Client: The target is a winged helix-turn-helix domain-containing protein from Polynucleobacter: MQSSLLNDAYLRFTQLLEALEASPSFPKLDHVEKKLLEFIVTHEKQGKPLLVGDVIYANDIGSPATLHRRIAYLEKQDLIRYGPDTDGRKKCIELTPKARDYWAKLSKCVIKAAGK

The starting minibinder is: SEDERDRRIAYIAIRYLAQYRDGFSPFRRRGRSDESIEAELRAYVRLMADALGRNDPRFFELAEEAIDAFIREVRS

The predicted pose of the binder on its target:
């Protein structure tokens, strides 16, 4: 496949994503918040609880204090929540239905941009 | 062809994750192994495939090819 055809598909995707992000109901996230959310999404299903510390210290995209604040923002926006403690009183990060909807809408943009 | 469409799907998914490479991209941070980067890209593609209802082995073969090609391109 020619690389210009792949680049055209990606351009269509970026245009669809811009329109989606302009919607009043769509979460307004900056690049740090997007990266943290994507980290959480990709690590949630690795069979172990995902703790706040795991997210902060695996990502060097900001200071720990900055990343703590951005994780708190994701919770405030109802994109993550803390699950029930197991023994040891540490809380796991869980994705909310709102975050799964955000992810589903992103995936639909990919399909539309790829075409038939 | 269906293969060509699936290549576009995988490419978009991979390139979207890579959009962070110039700032906070995992590809910009020193010490990241190719295996660690591949695992993130693969998990992203798998999550998107789940949302799209794609469980066919051919799709994942095309996605693996795209991941390998993308990593080589970035490292060249």
């Amino acid at each position: 496949m020619q690389s210009s055809l792949l680049n055209d598909a990606y351009l269509r995707f970026t245009q669809l994503l811009e329109a989606l992000e302009a919607s009043p109901s769509f979460p307004k996230l900056d690049h740090v918040e997007k990266k943290l959310l994507e980290f959480i999404v990709t690590h949630e299903k690795q069979g172990k609880p995902l703790l706040v510390g795991d997210v902060i210290y695996a990502n060097d995209i900001g200071s720990p204090a900055t990343l703590h604040r951005r994780i708190a923002y994701l919770e405030k926006q109802d994109l993550i929540r803390y699950g029930p403690d197991t023994d040891g009183r540490k809380k796991c990060i869980e994705l909310t239905p709102k975050a799964r909807d955000y992810w589903a809408k992103l995936s639909k943009c990919v399909i539309k941009a790829a075409g038939k | 062809s269906e293969d060509e469409r699936d290549r576009r799907i995988a490419y978009i998914a991979i390139r979207y994750l890579a959009q962070y490479r110039d700032g906070f991209s995992p590809f910009r941070r020193r010490g990241r192994s190719d295996e660690s980067i591949e695992a993130e890209l693969r998990a992203y593609v798998r999550l998107m495939a789940d949302a799209l209802g794609r469980n066919d082995p051919r799709f994942f073969e095309l996605a693996e090819e795209a991941i390998d090609a993308f990593i080589r391109e970035v490292r060249s």

Consultant: All structures and binding effects here are computed rather than measured, and may be mistaken.

Client: Binder Ile12 nestles among target Ala9, Tyr10, Phe13, Val110 and Ala113. Is I12Q likely to be harmful to binding?

Consultant: Yes, likely very harmful. No reliable bound arrangement emerges, probably because this greasy patch cannot satisfy a buried amide.

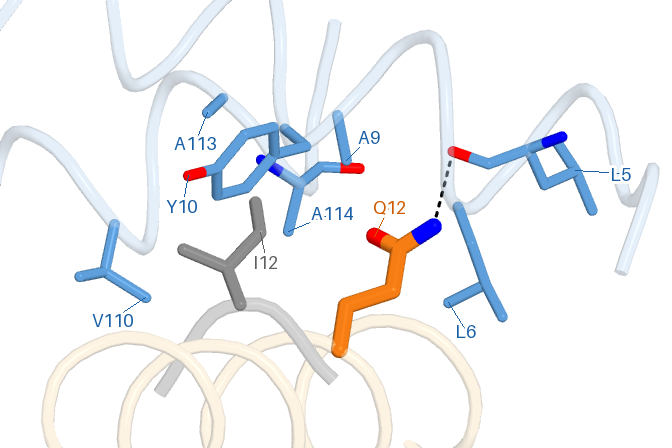
I12Q near target Ala9, Tyr10 and Val110, with the old side chain gray, the new orange and target residues blue. These views use one predicted model apiece and draw its polar contacts as dashes; only those that persist from model to model count as bonds in the text.

Client: Binder Leu47 touches target Thr42. Is the L47Q variant predicted to be the better binder?

Consultant: No, predicted comparable, so leucine stays. Glutamine meets target Val41, Thr42 and Trp103, suggesting this site tolerates polarity without rewarding it.

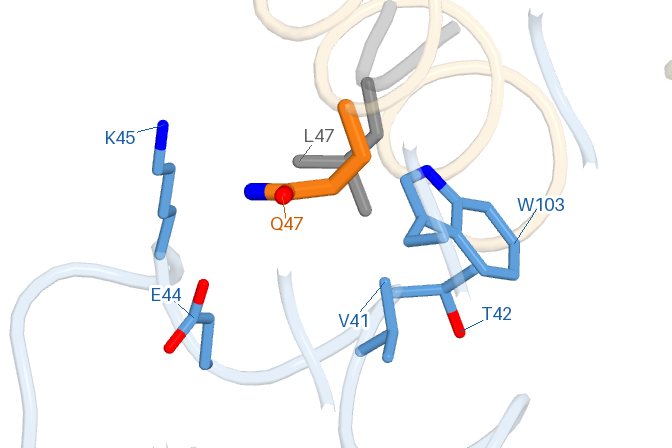
L47Q with target Val41, Thr42 and Trp103.

Client: Binder Arg8 touches target Ala9 and Ala114 and hydrogen-bonds to the target's backbone, while binder Ala51 grazes target Ser107. Should R8I/A51F be considered a downgrade from the running best?

Consultant: No, a predicted upgrade, and the new running best. Ile8 rests against target Leu5 and Ala114, and Phe51 against target Trp103. Nonpolar packing may help, as may ending Arg8's repulsion with nearby target Arg12, but neither change can be credited alone.

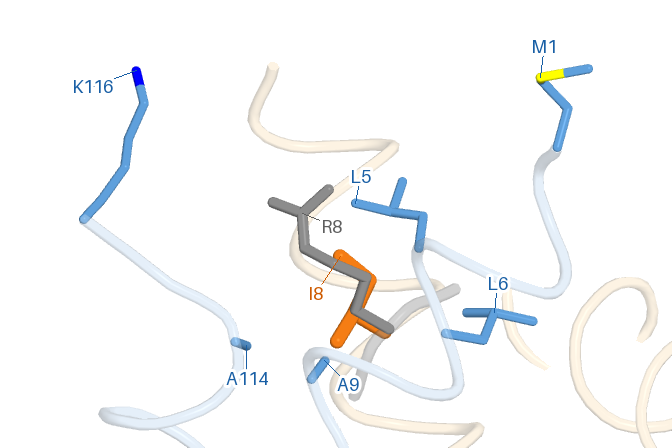
R8I with target Leu5, Ala9 and Ala114.

Client: Binder Tyr16 contacts target Tyr10, Phe13, Leu17 and Leu106 and hydrogen-bonds to Glu38; binder Phe51 meets target Trp103. Explain briefly how Y16L/F51L changes binding.

Consultant: It sharply erodes predicted binding, leaving no dependable pose. Leucines may underfill the space of the rings, though the two effects cannot be separated.

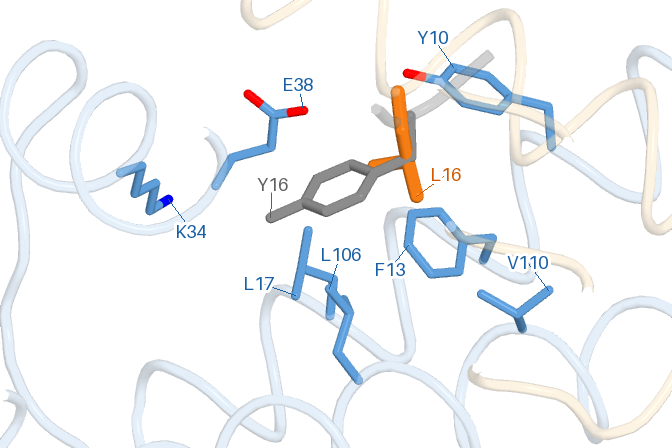
Y16L with target Phe13, Leu17 and Glu38.

Client: Binder Arg15 hydrogen-bonds to target Asn7 and lies against Tyr10. Does R15A improve complementarity?

Consultant: No, modelled binding worsens greatly. Alanine still touches target Tyr10, so losing arginine's reach and hydrogen bond probably matters.

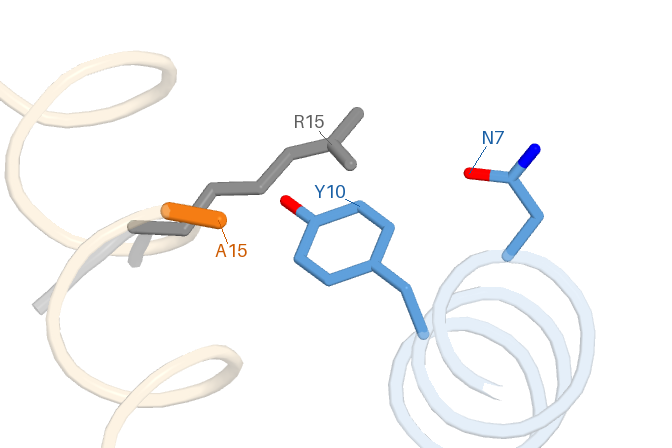
R15A with target Asn7 and Tyr10.

Client: Binder Asp6 has no lasting target contact. Would D6Q disrupt binding?

Consultant: Yes, binding is predicted to suffer. Glutamine makes no lasting contact either, and packing shifts elsewhere offer no clear explanation.

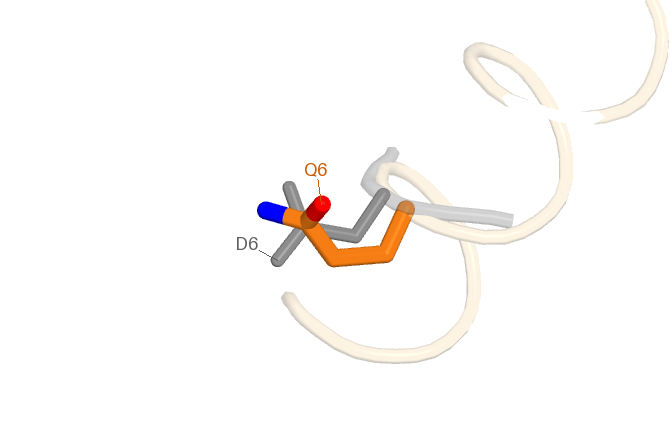
D6Q, with no target residue close enough to draw.

Client: Binder Arg21, in a loop, also lacks a steady target partner. Is R21Y likely to be harmful?

Consultant: Yes, likely harmful. Tyrosine finds no partner, and with contacts both gained and lost elsewhere, the cause is unclear.

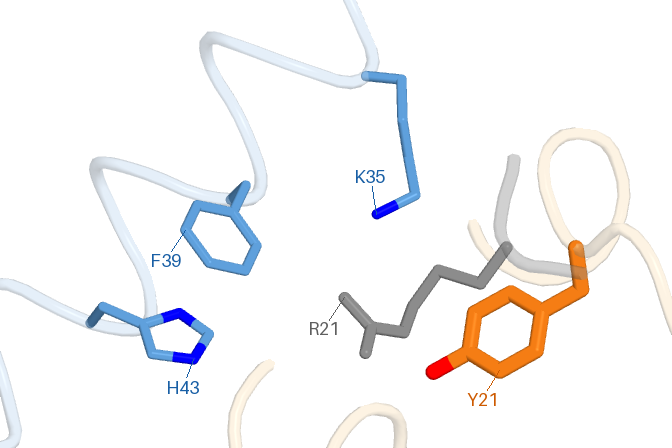
R21Y with target Lys35, Phe39 and His43.

Client: Binder Tyr20 brushes target His31, Lys34, Lys35 and Glu38. Is Y20W predicted to bind better?

Consultant: No, predicted worse. Tryptophan settles against target His31 and Lys35, but binder Leu17 loses touch with target Glu38. The larger ring may displace its neighbours.

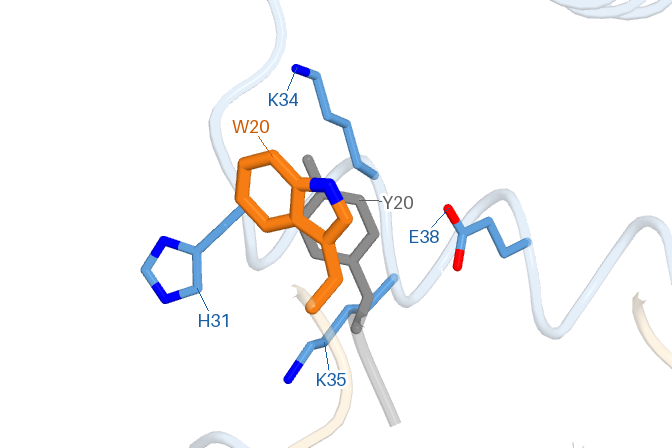
Y20W with target His31, Lys34, Lys35 and Glu38.

Client: Binder Tyr16 offers its ring to the patch around target Phe13 and its hydroxyl to target Glu38. We would like to know whether Y16F is a downgrade.

Consultant: Yes, a large predicted downgrade. Phenylalanine retains only target Phe13 and Leu17. The hydroxyl's hydrogen bond plausibly positions the ring for broader packing, which would also fit the earlier leucine design.

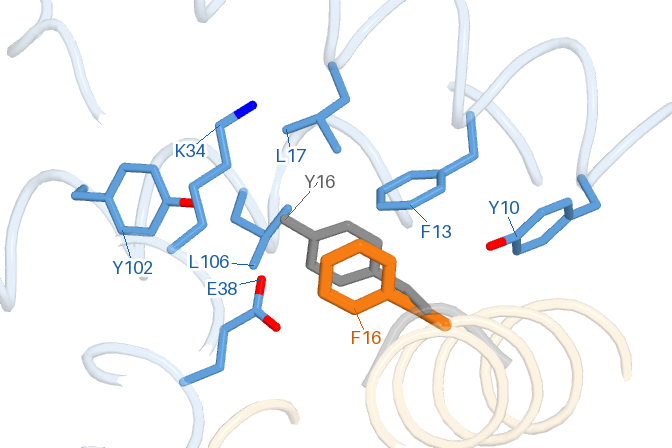
Y16F with target Phe13, Leu17, Glu38 and Leu106.

Client: Binder Tyr11 touches target Leu6, and binder Arg15 engages target Asn7 and Tyr10. How does Y11L/R15Q change binding?

Consultant: It severely erodes expected binding, and no trustworthy complex appears. Losing Arg15 may be enough, as with R15A, so Tyr11's share is unknown.

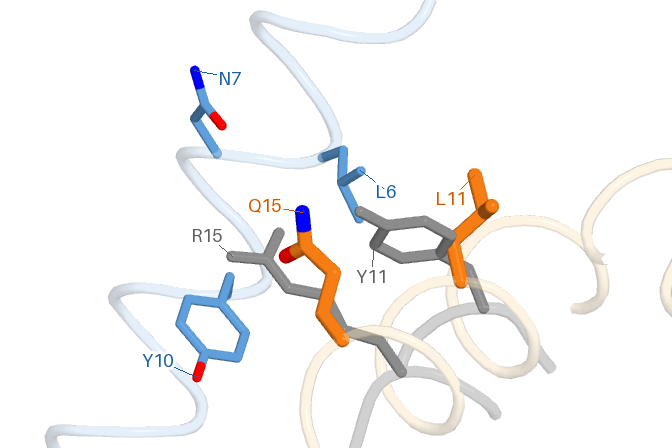
Y11L/R15Q with target Leu6, Asn7 and Tyr10.

Client: Binder Arg5 touches target Ala114 and hydrogen-bonds to the backbone of Gly115. Does R5Q improve complementarity?

Consultant: No, predicted binding is essentially unchanged, and arginine stays. Glutamine lies against target Gly115, suggesting the positive charge is dispensable.

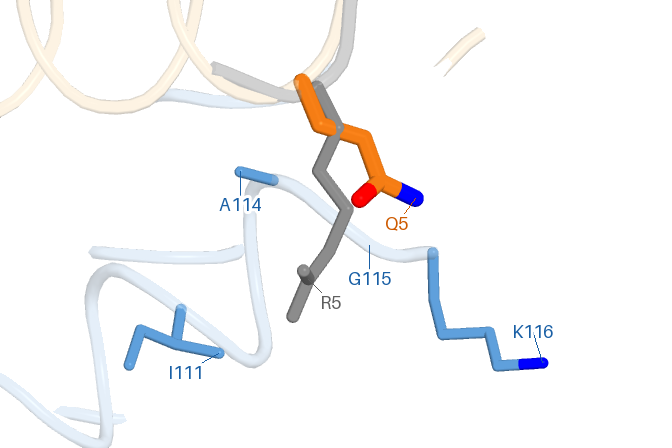
R5Q with target Ala114, Gly115 and Lys116.

Client: Binder Glu4 meets target Leu5, while binder Arg5 holds the target's tail. Would E4Y/R5V disrupt binding?

Consultant: Yes, modelled binding is badly disrupted. Tyr4 reaches target Met1 and Leu5, but Val5 only skims target Ala114, and binder Ile8 loses target Leu5. Tyrosine may crowd Ile8, or valine may be too short; either could be responsible.

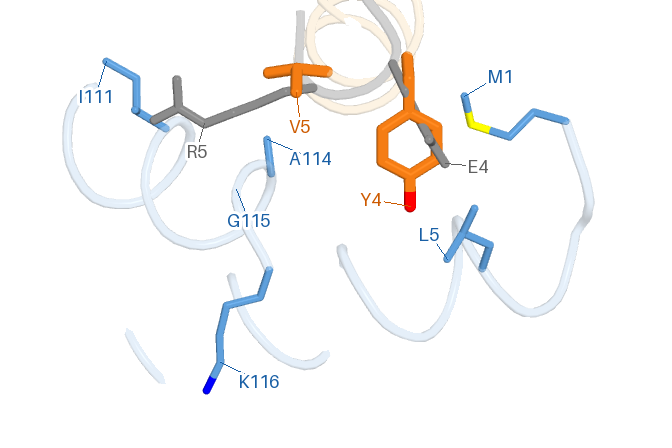
E4Y/R5V with target Met1, Leu5 and Ala114.

Client: Binder Phe60, in the third helix, makes no consistent target contact. Is F60R likely to be harmful?

Consultant: Yes, likely harmful. Arginine makes none either, so direct contacts don't explain it. Perhaps phenylalanine supports the binder's own fold.

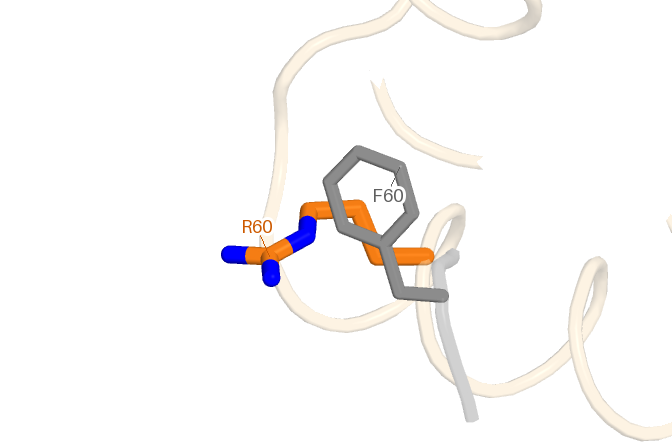
F60R, with the old binder laid onto the new pose and no target residue close enough to draw.

Client: Binder Leu17 sits against target Glu38 and Trp103. Is the L17K variant predicted to be the better binder?

Consultant: Yes, predicted better, and it becomes the running best. Lysine forms a salt bridge with target Glu38, whose acidic group probably prefers a positive partner to a hydrocarbon. Binder Tyr44 now touches that glutamate too.

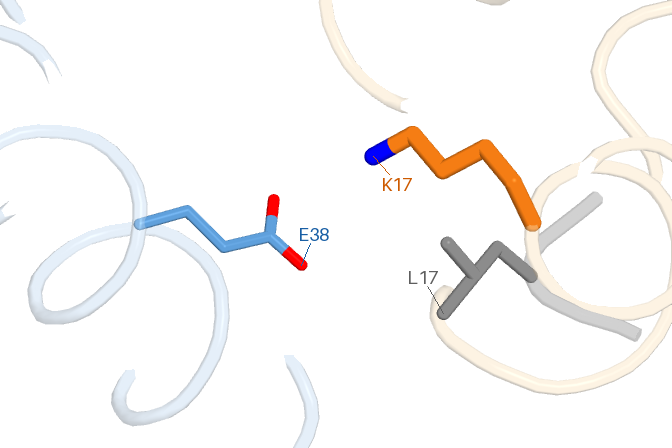
L17K with target Glu38, the old binder laid onto the new pose.

Client: Neither Gly53, in a binder loop, nor binder Phe60 steadily touches the target. Should G53P/F60R be considered a downgrade?

Consultant: Yes, a steep predicted downgrade. Pro53 reaches target Ile111 while Arg60 stays unengaged. However, binder Phe51 loses a backbone hydrogen bond to target Ser107, and binder Leu52 loses target Val110. Proline may strain the loop, but F60R was already unfavorable alone.

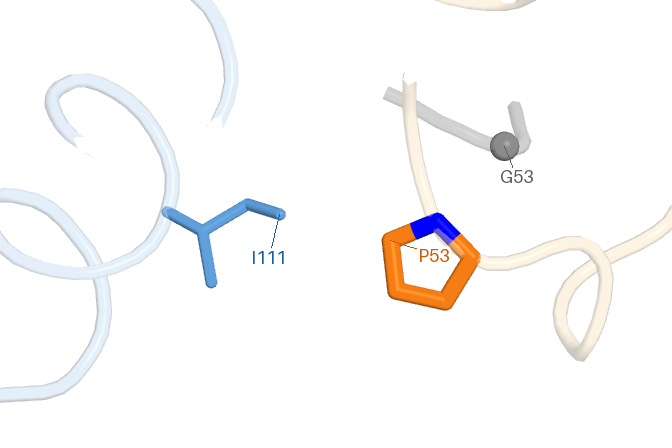
G53P with target Ile111.

Client: Binder Glu4 now touches target Met1. Explain how E4R changes binding.

Consultant: It leaves predicted binding about as is, so glutamate stays. Arginine also touches target Met1, suggesting charge matters little here.

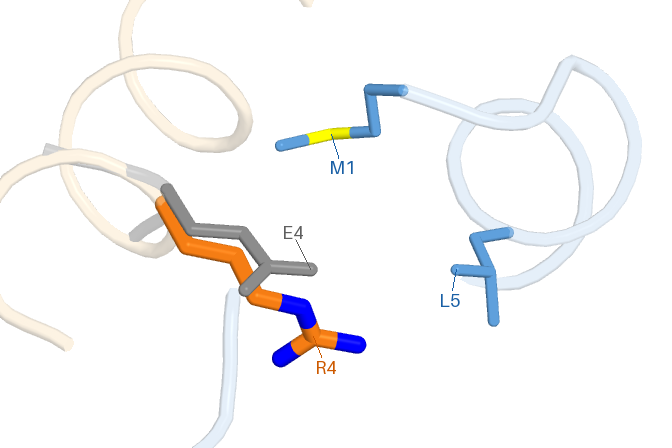
E4R with target Met1 and Leu5.

Client: Which design is best overall?

Consultant: R8I/L17K/A51F, predicted to bind far better than the start, with a confidently modelled interface: SEDERDRIIAYIAIRYKAQYRDGFSPFRRRGRSDESIEAELRAYVRLMADFLGRNDPRFFELAEEAIDAFIREVRS

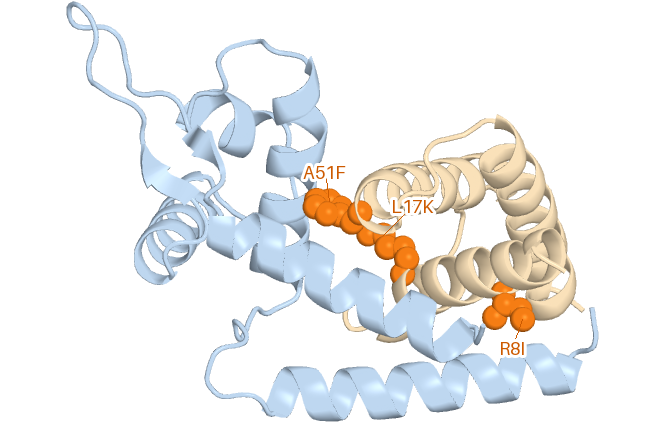
The whole final complex, target pale blue and binder pale orange, with side chains that differ from the start as orange spheres.

Client: What does this target want from a binder?

Consultant: The predictions favor a first helix with a nonpolar centre and well-matched polar groups beside it. Binder position 12 wants a hydrophobic side chain for the patch around target Phe13 and Val110. Position 15 wants arginine reaching target Asn7, and position 17 lysine facing target Glu38. At position 16, tyrosine is strongly preferred to phenylalanine, although its hydrogen bond is not seen in the final complex.

Binder Ile8 and Phe51 are favored as a pair, covering target Leu5, Ala114 and Trp103. There is more freedom at binder position 4, which accepts arginine, and at 5 and 47, which each accept glutamine.

The predictions argue against making binder Ile12 polar, trimming Arg15 or Tyr16, enlarging Tyr20, or introducing E4Y/R5V or G53P/F60R. They also urge care with binder Asp6, Arg21 and Phe60: a residue without steady target contacts is not necessarily free to change.